The target is a DHHA1 domain protein from Faecalibacterium duncaniae.

Target sequence: MEASFVAVQVGSGVNISARSLGAVNVQVIMESLGGGGHQTMAAAQLKHITPEAARARIQTAIDQYRESQKKPLSKNEPESRKKEKQG

Starting nanobody, numbered sequentially along the chain: QVQLVESGGGVVQPGRSLRLSCAASGSTFNLNTIGWYRQAPGKQRELVASINSILEETNYADSVKGRFTISRDNSKNTMYLQMNSLKPEDTAVYYCYATKFVNIGGGPVALAKYWGQGTQVTVSS

Computed backbone of the complex, before any changes:
């Protein structure tokens, strides 16, 4: 498993712990949820949320992270935009 | 890549209002955090207001709570900062700010930070 996420109910909220073998940057995933940490070990705390809703937020963050993995910044731009043309 | 362009700054008297706009363009799908920072002369840049899109949470600096309201219009890729009851200490350059997951290639995904060029707000009599 490249990364794991564990959600534990604490009071009216949820604490998230994330671990990675290194390829998945769990730090930025947790930062997107208001938390932080290190590339291989990170955490976030969500307030006033059920575990079910918290898992949905975690999944959204993971999905967005994965979508960006599929689309590197290097772009195969249409040749017509090699620009120097200025309006 | 994401480009952010602020507008709406100006010179106003204390007690008046301004509305700042931030237009986002480029790869604007799934922006994570969007918001406003400000920097007054001789001071560090400070958070004013932000929206976390995944958590659906807004945050405000204590100094602006109750006076400023952040909002966005996804259909226009535009974010707003309504600034009411302006005070001289609100004088600063206001910067639009956004984060997004990006793949630079050759490494893990990063949470990239994008800044606008800033718009000046001056509150003085």
């Amino acid at each position: 498993m490249e990364a794991s996420f564990v959600a534990v109910q604490v009071g009216s909220g949820v604490n998230i712990s994330a671990r990675s073998l290194g390829a998945v940057n769990v730090q930025v995933i947790m930062e997107s949820l208001g938390g932080g940490g290190h590339q291989t070990m990170a955490a976030a705390q969500l307030k006033h949320i059920t575990p079910e809703a918290a898992r949905a937020r975690i999944q959204t963050a993971i999905d967005q992270y994965r979508e960006s993995q599929k689309k590197p910044l290097s772009k195969n731009e249409p040749e017509s935009r090699k620009k120097e043309k200025q309006g | 890549q994401v480009q952010l362009v602020e507008s709406g700054g100006g010179v106003v008297q204390p007690g008046r209002s301004l509305r700042l706009s931030c237009a986002a363009s480029g790869s604007t799908f799934n922006l994570n955090t969007i918001g406003w920072y400000r920097q007054a002369p001789g001071k560090q840049r400070e958070l004013v207001a932000s929206i976390n899109s995944i958590l659906e949470e807004t945050n405000y600096a204590d100094s602006v709570k109750g006076r400023f309201t952040i909002s966005r219009d996804n259909s226009k890729n535009t974010m707003y900062l309504q600034m009411n009851s302006l005070k001289p200490e609100d004088t600063a350059v206001y910067y639009c700010y956004a984060t997004k997951f990006v793949n630079i290639g050759g490494g893990p995904v990063a949470l990239a930070k994008y800044w606008g060029q800033g718009t000046q707000v001056t509150v003085s009599s």

All structures and changes in binding described here come from computation, not from measurement.

The first mutant is F101N, in the nanobody's CDR3. The original phenylalanine rests against the target's helical residues V28, I29, S32, Q64 and Y65. Predicted affinity falls sharply, and the model can no longer place the nanobody reliably. A small polar amide is probably a poor substitute for a ring on this largely hydrophobic patch. The starting design remains the template, the best design so far, on which each mutant is built and against which it is judged.

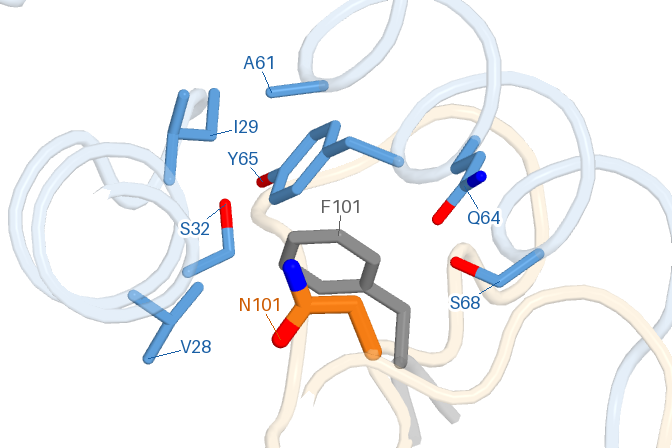
F101N overlaid on the template's pose near target V28, I29 and Y65, with the old side chain gray, the new one orange and target residues blue. These views use one predicted model apiece and draw its polar contacts as dashes; the text follows the consensus of the predictions, so the two can differ.

Next, F101D is combined with V109I, A110Q and L111V, all in CDR3. On the target, V109 touches Y65, S68 and Q69 and makes a backbone hydrogen bond to N25, A110 grazes V28, and L111 lies against V28 and E31. The mutant ranks far lower, with no dependable pose. Putting a charge in place of the ring is a plausible cause, though the mutations cannot be separated here.

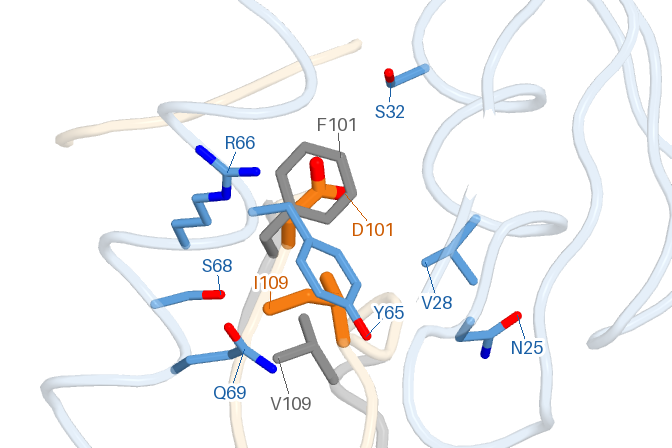
F101D and V109I overlaid on the template's pose, near target V28, Y65 and Q69.

Another mutant joins F101N with L55Q, V102Q and N103Q. L55, in CDR2, sits against target L33, L46 and R57. V102 touches target L73, while N103 contacts P72 and hydrogen bonds to the backbone of Q69 and L73. By the model, this nanobody is much less likely to bind, and its position is unresolved. F101N was already damaging alone, so we learn little about the other mutations.

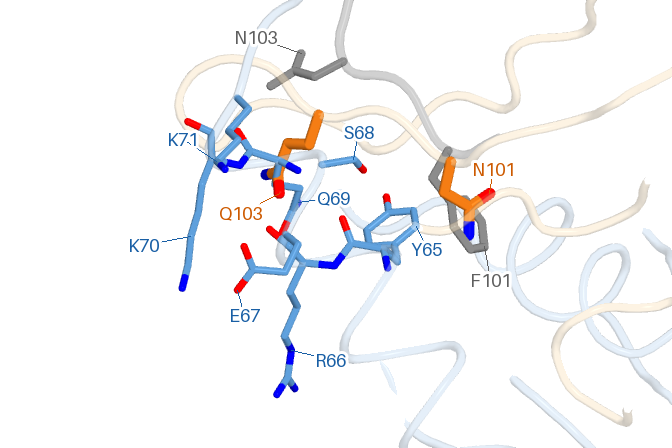
F101N and N103Q overlaid on the template's pose, beside target residues Y65 to K71.

L111F enlarges the CDR3 leucine that meets target V28 and E31. It is predicted to destabilize the complex severely. The ring keeps both neighbors and reaches target S32, and the nanobody's G105 gains a backbone hydrogen bond with L73. These contacts don't explain the loss, although the ring may be too bulky to sit comfortably against the helix.

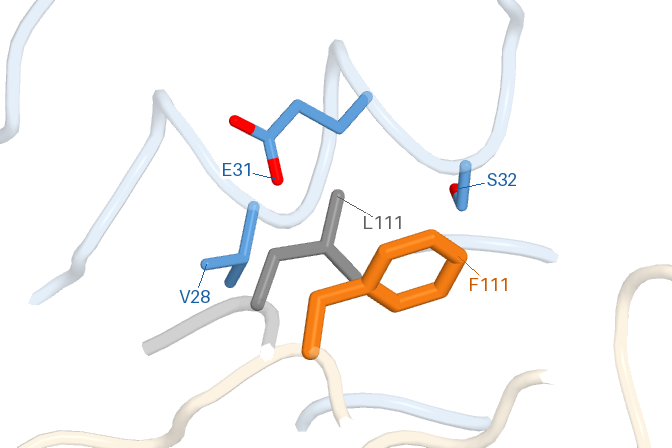
L111F with target V28, E31 and S32.

L55I, N103F, V109A and L111P together alter the CDR2 contact with target L33 and L46 and the CDR3 contacts around Q69, Y65 and V28. The result ranks far below the template and has no trustworthy pose. Alanine offers less surface and proline restricts the backbone, but no single mutation can be blamed.

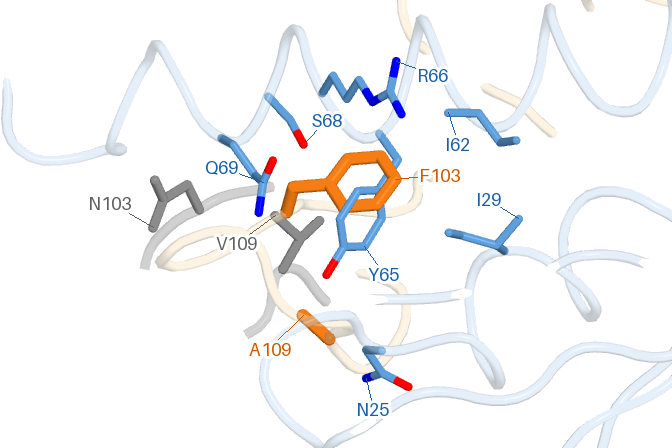
N103F and V109A overlaid on the template's pose, near target Y65, S68 and Q69.

F101D now appears alone, replacing the ring between target V28 and Y65 with a carboxylate. Predicted binding is far weaker, and the model settles on no clear arrangement. Burying a charge among nonpolar groups is costly, which could also account for the earlier combination containing this mutation.

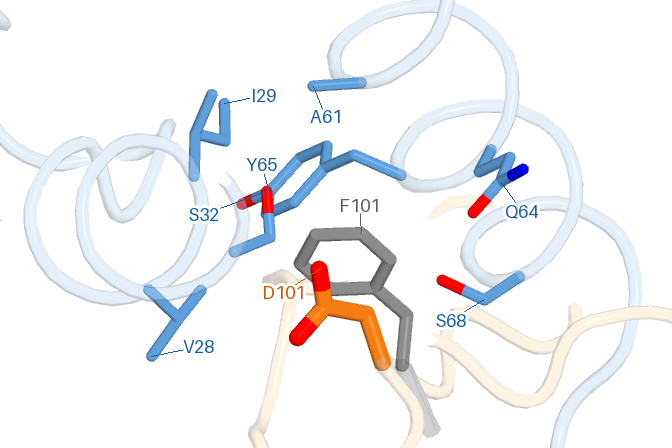
F101D overlaid on the template's pose, near target V28, I29 and Y65.

The following mutant swaps nonpolar residues for other nonpolar ones: I54V, F101M, V102A and L111F. I54, in CDR2, contacts target L33, R57, T60, A61 and Q64, while the others cover Y65, L73 and V28. Predicted affinity drops steeply, and the docking is uncertain. Staying hydrophobic is evidently not enough, though the presence of L111F prevents a verdict on the rest.

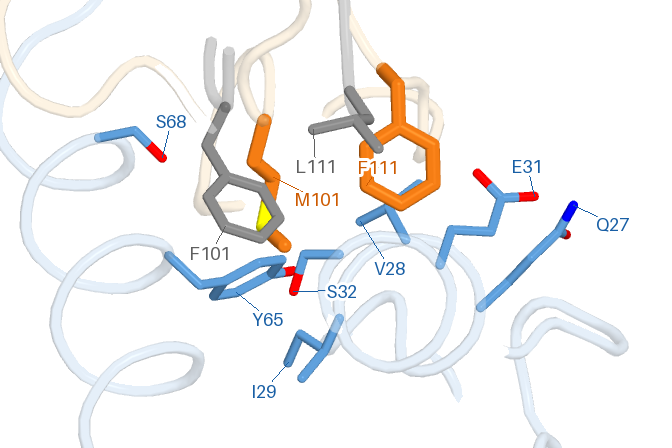
F101M and L111F overlaid on the template's pose, near target V28, E31 and Y65.

In CDR1, N30R replaces an asparagine that leans on target Q64. This mutant is predicted to bind more tightly. Arginine preserves that contact and forms a salt bridge with target E67, while the nanobody's N103 gains a hydrogen bond to the backbone of S68. A long, positive side chain seems well suited to reaching the acid on this helix. N30R enters the template.

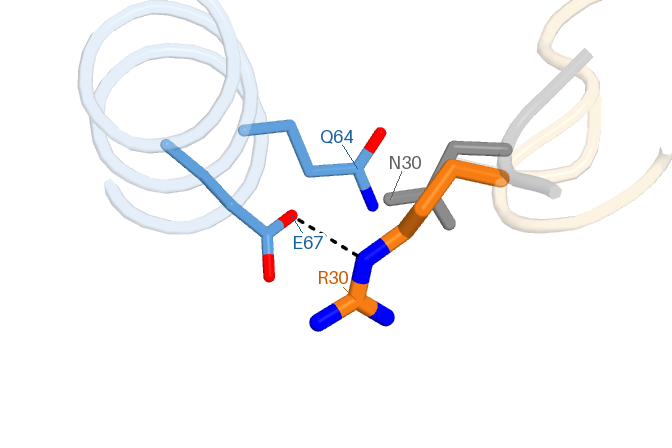
N30R with target Q64 and E67.

E57Q neutralizes a CDR2 glutamate that only brushes target K47. Predicted affinity rises. The glutamine hydrogen bonds to the backbone of K47, probably helped by an amide that can donate a hydrogen bond where a carboxylate can only accept one. The template takes on E57Q as well.

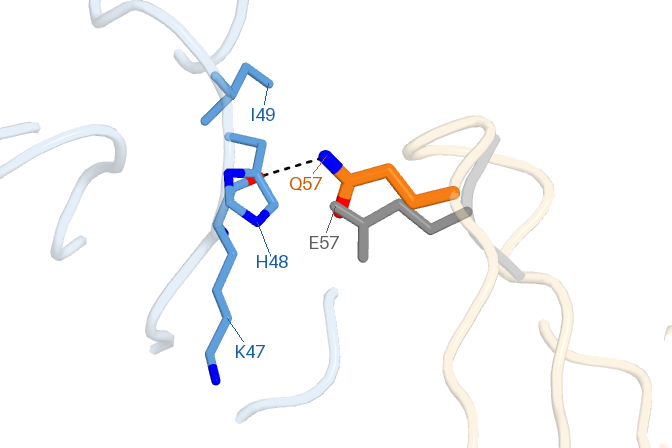
E57Q with target K47, H48 and I49.

I54F puts a ring where the nanobody's isoleucine nestles among target L33, R57, T60, A61 and Q64. The mutant ranks much lower. Phenylalanine keeps most of these neighbors but trades R57 for S32, suggesting that it fits this space differently, and less well, than a compact branched chain.

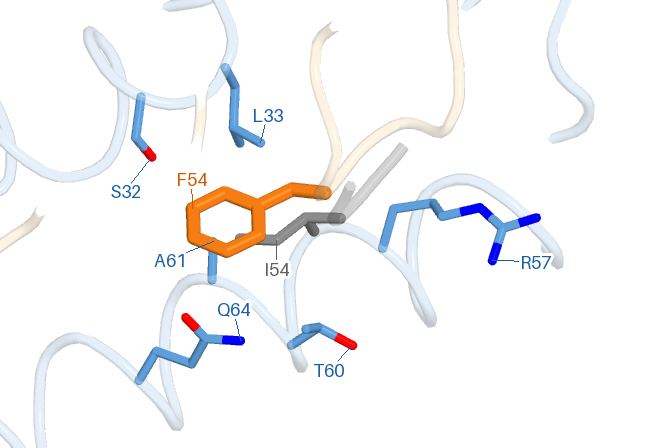
I54F with target S32, L33, R57, T60, A61 and Q64.

N32Y changes the CDR1 asparagine that touches target S32 and hydrogen bonds to its backbone. The model finds this mutant far less likely to bind and cannot position it with confidence. Tyrosine may simply be too large for a spot so close to the target's main chain.

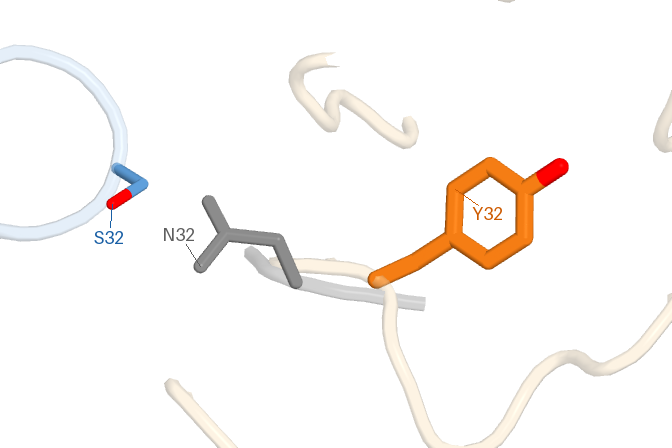
N32Y overlaid on the template's pose, beside target S32.

F29Y, N52I, Q57N and F101Y span all three CDRs. Beforehand, F29 skims target E67, N52 and Q57 hydrogen bond to the backbone of target S32 and K47 respectively, and F101 occupies its patch by Y65. The set is predicted to destabilize the complex greatly. Y101 keeps the ring's contacts and adds a hydrogen bond to S32, but Y29 and N57 make no lasting contact, and I52 merely touches target L33. Losing the CDR2 hydrogen bonds may outweigh anything the tyrosine offers.

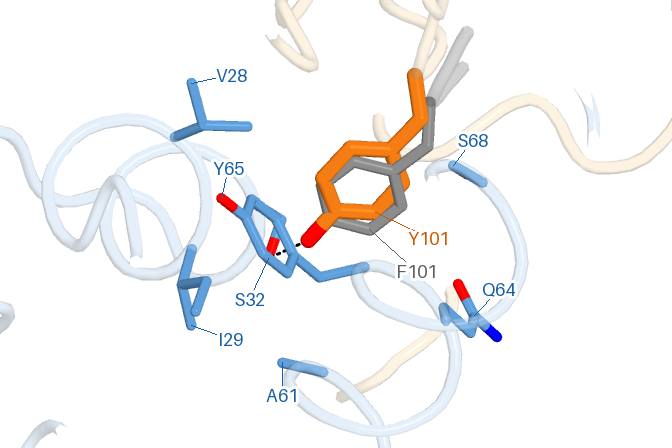
F101Y with target V28, S32, Q64 and Y65.

R30I exchanges the nanobody's arginine, which spans target Q64 and E67, for a hydrophobic residue. Predicted affinity falls. Isoleucine still touches Q64 but cannot form the salt bridge, and the nanobody's L111 loses a contact with target S32. Together with N30R, this points to the charge pair as the useful feature at position 30.

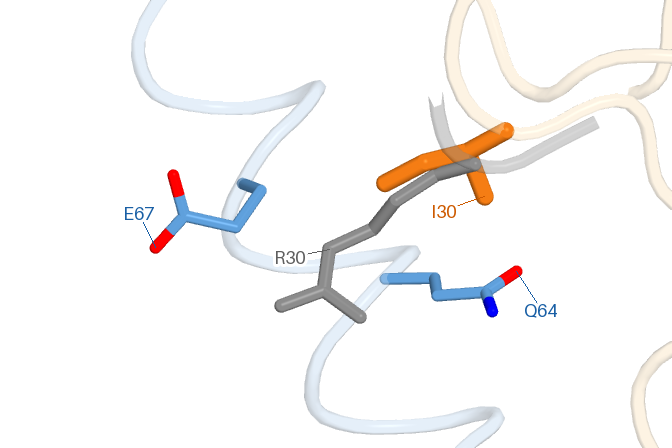
R30I with target Q64 and E67.

E56W replaces a CDR2 glutamate that forms a salt bridge with target R57. The ranking is essentially unchanged. Tryptophan lies against the same arginine, so its broad ring may compensate for the lost charge pair, or the position may matter little. The template keeps E56.

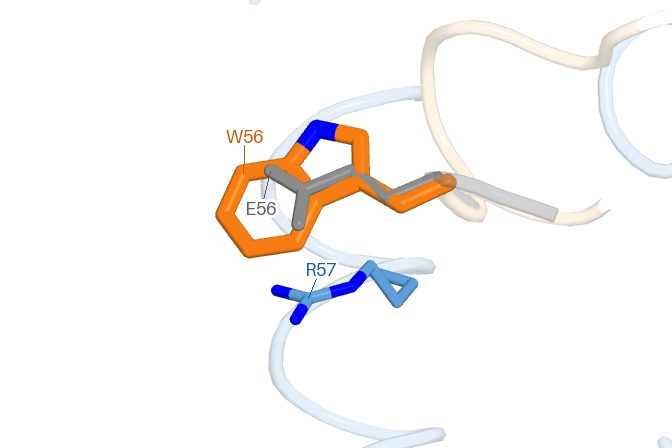
E56W with target R57.

R30K, L55F, F101W and Y114P come as a set. R30 pairs with target E67, L55 and F101 fill the patches around target L33 and Y65, and Y114, in CDR3, has no consistent contact. The mutant is predicted to bind far more weakly, with no reliable pose. Larger rings could crowd the interface and proline could distort the loop, but these effects are not separable.

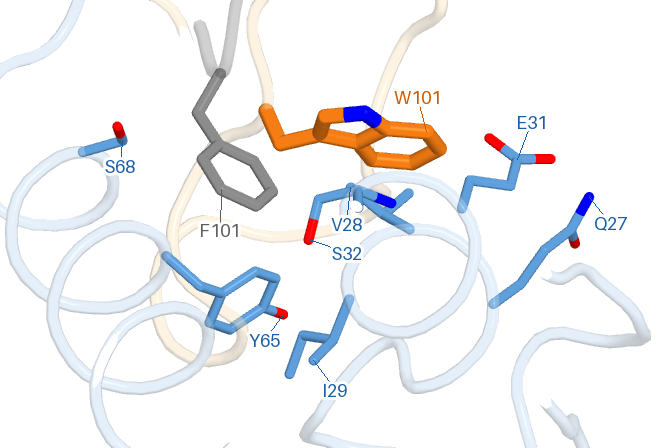
F101W overlaid on the template's pose, near target V28, S32 and Y65.

S53L, P108H, A110G and L111I mostly involve residues with little direct contact. S53 in CDR2 and P108 in CDR3 have no stable partner, A110 grazes target V28, and L111 now rests on target E31 and S32. This mutant ranks higher. I111 touches V28, E31 and S32, while the other new residues still contribute little contact.

The pose also shifts. V102 meets target S74, and N103 gains contact with L73 and a hydrogen bond to the backbone of K71. Meanwhile the nanobody's N32 loses its hydrogen bond, and I54 leaves target R57 and Q64. CDR3 may be settling into a better fit, but no one mutation can take the credit. All four join the template.

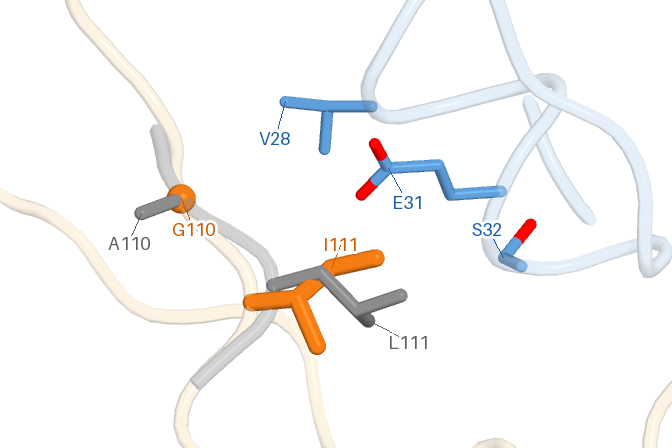
L111I and A110G with target V28, E31 and S32.

G107Y adds a side chain to a CDR3 glycine whose backbone hydrogen bonds to target Q69. Predicted affinity holds about steady. That bond survives, as it needs no particular side chain. The nanobody's Q1 gains a backbone hydrogen bond to target E77, while V102 and N103 lose their recent gains, so the changes may cancel. G107 stays.

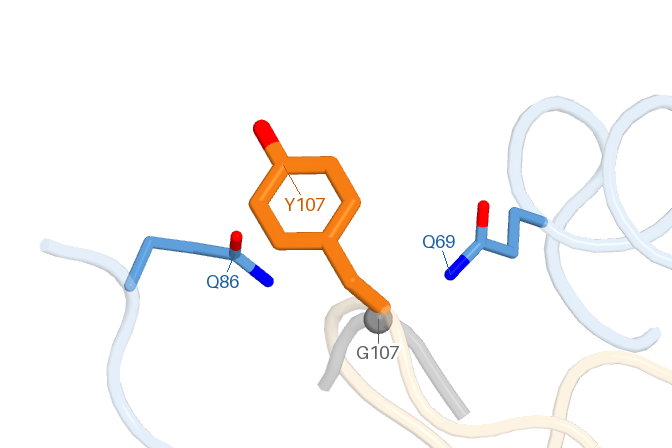
G107Y with target Q69 and Q86.

F29S, L55P, F101N and V109T alter a CDR1 residue that is now out of steady contact, the leucine on target L33 and L46, and the two CDR3 residues flanking target Y65. The mutant ranks far lower and cannot be placed reliably. It strips away much nonpolar surface, and F101N alone may be enough to explain the result.

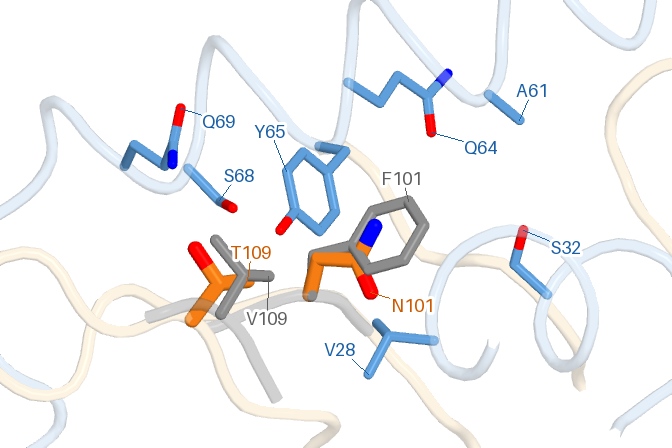
F101N and V109T overlaid on the template's pose, near target V28, Y65 and Q69.

F101L, V102I, G110K and I111S all fall in CDR3, where V102 touches target S74 and the others gather around target V28. Predicted binding weakens, and the pose moves. L101 retains only V28 and Y65, S111 scarcely reaches E31, and I102 and K110 keep their predecessors' contacts. N32 and I54 recover their lost interactions, but N103 leaves target L73. Thinner coverage of the V28 helix is a likely cause, though no mutation is isolated.

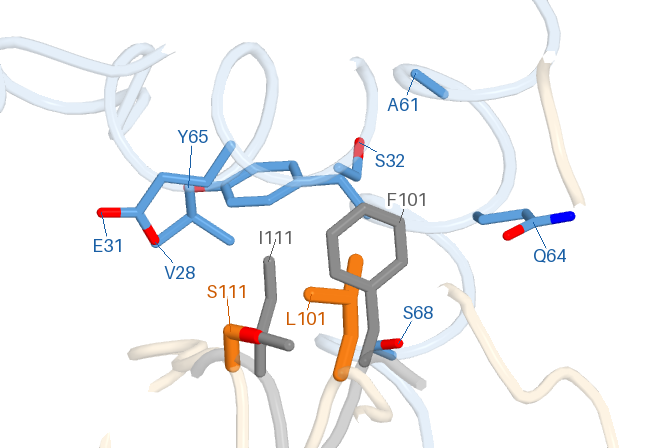
F101L and I111S with target V28, E31, S32 and Y65.

The best design overall carries N30R, S53L, E57Q, P108H, A110G and L111I. It ranks far above the starting nanobody, and its predicted interface is confident.

Final sequence: QVQLVESGGGVVQPGRSLRLSCAASGSTFRLNTIGWYRQAPGKQRELVASINLILEQTNYADSVKGRFTISRDNSKNTMYLQMNSLKPEDTAVYYCYATKFVNIGGGHVGIAKYWGQGTQVTVSS

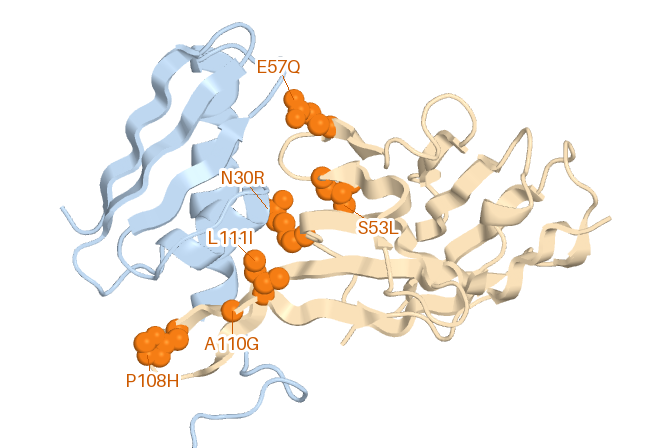
The final complex, with the target pale blue, the nanobody pale orange and side chains that differ from the start as orange spheres.

Against this target, the predictions favor a hydrophobic center with well-placed polar contacts around it. The nanobody's F101 covers target V28, I29, S32, Q64 and Y65, flanked by aliphatic residues at 109 and 111. In CDR2, I54 and L55 cover the surface around target L33. At the edges, the model prefers arginine at 30 to pair with target E67 and glutamine at 57 to bond with the backbone of K47. N52 and N103 also bond to the target's backbone, though neither was mutated alone.

Nanobody positions 56 and 107 tolerate large aromatic residues without a predicted gain. The changes to avoid, by these predictions, are small polar or acidic residues at 101, aromatic bulk at 32, 54 or 111, and trading the charge at 30 for a purely nonpolar side chain.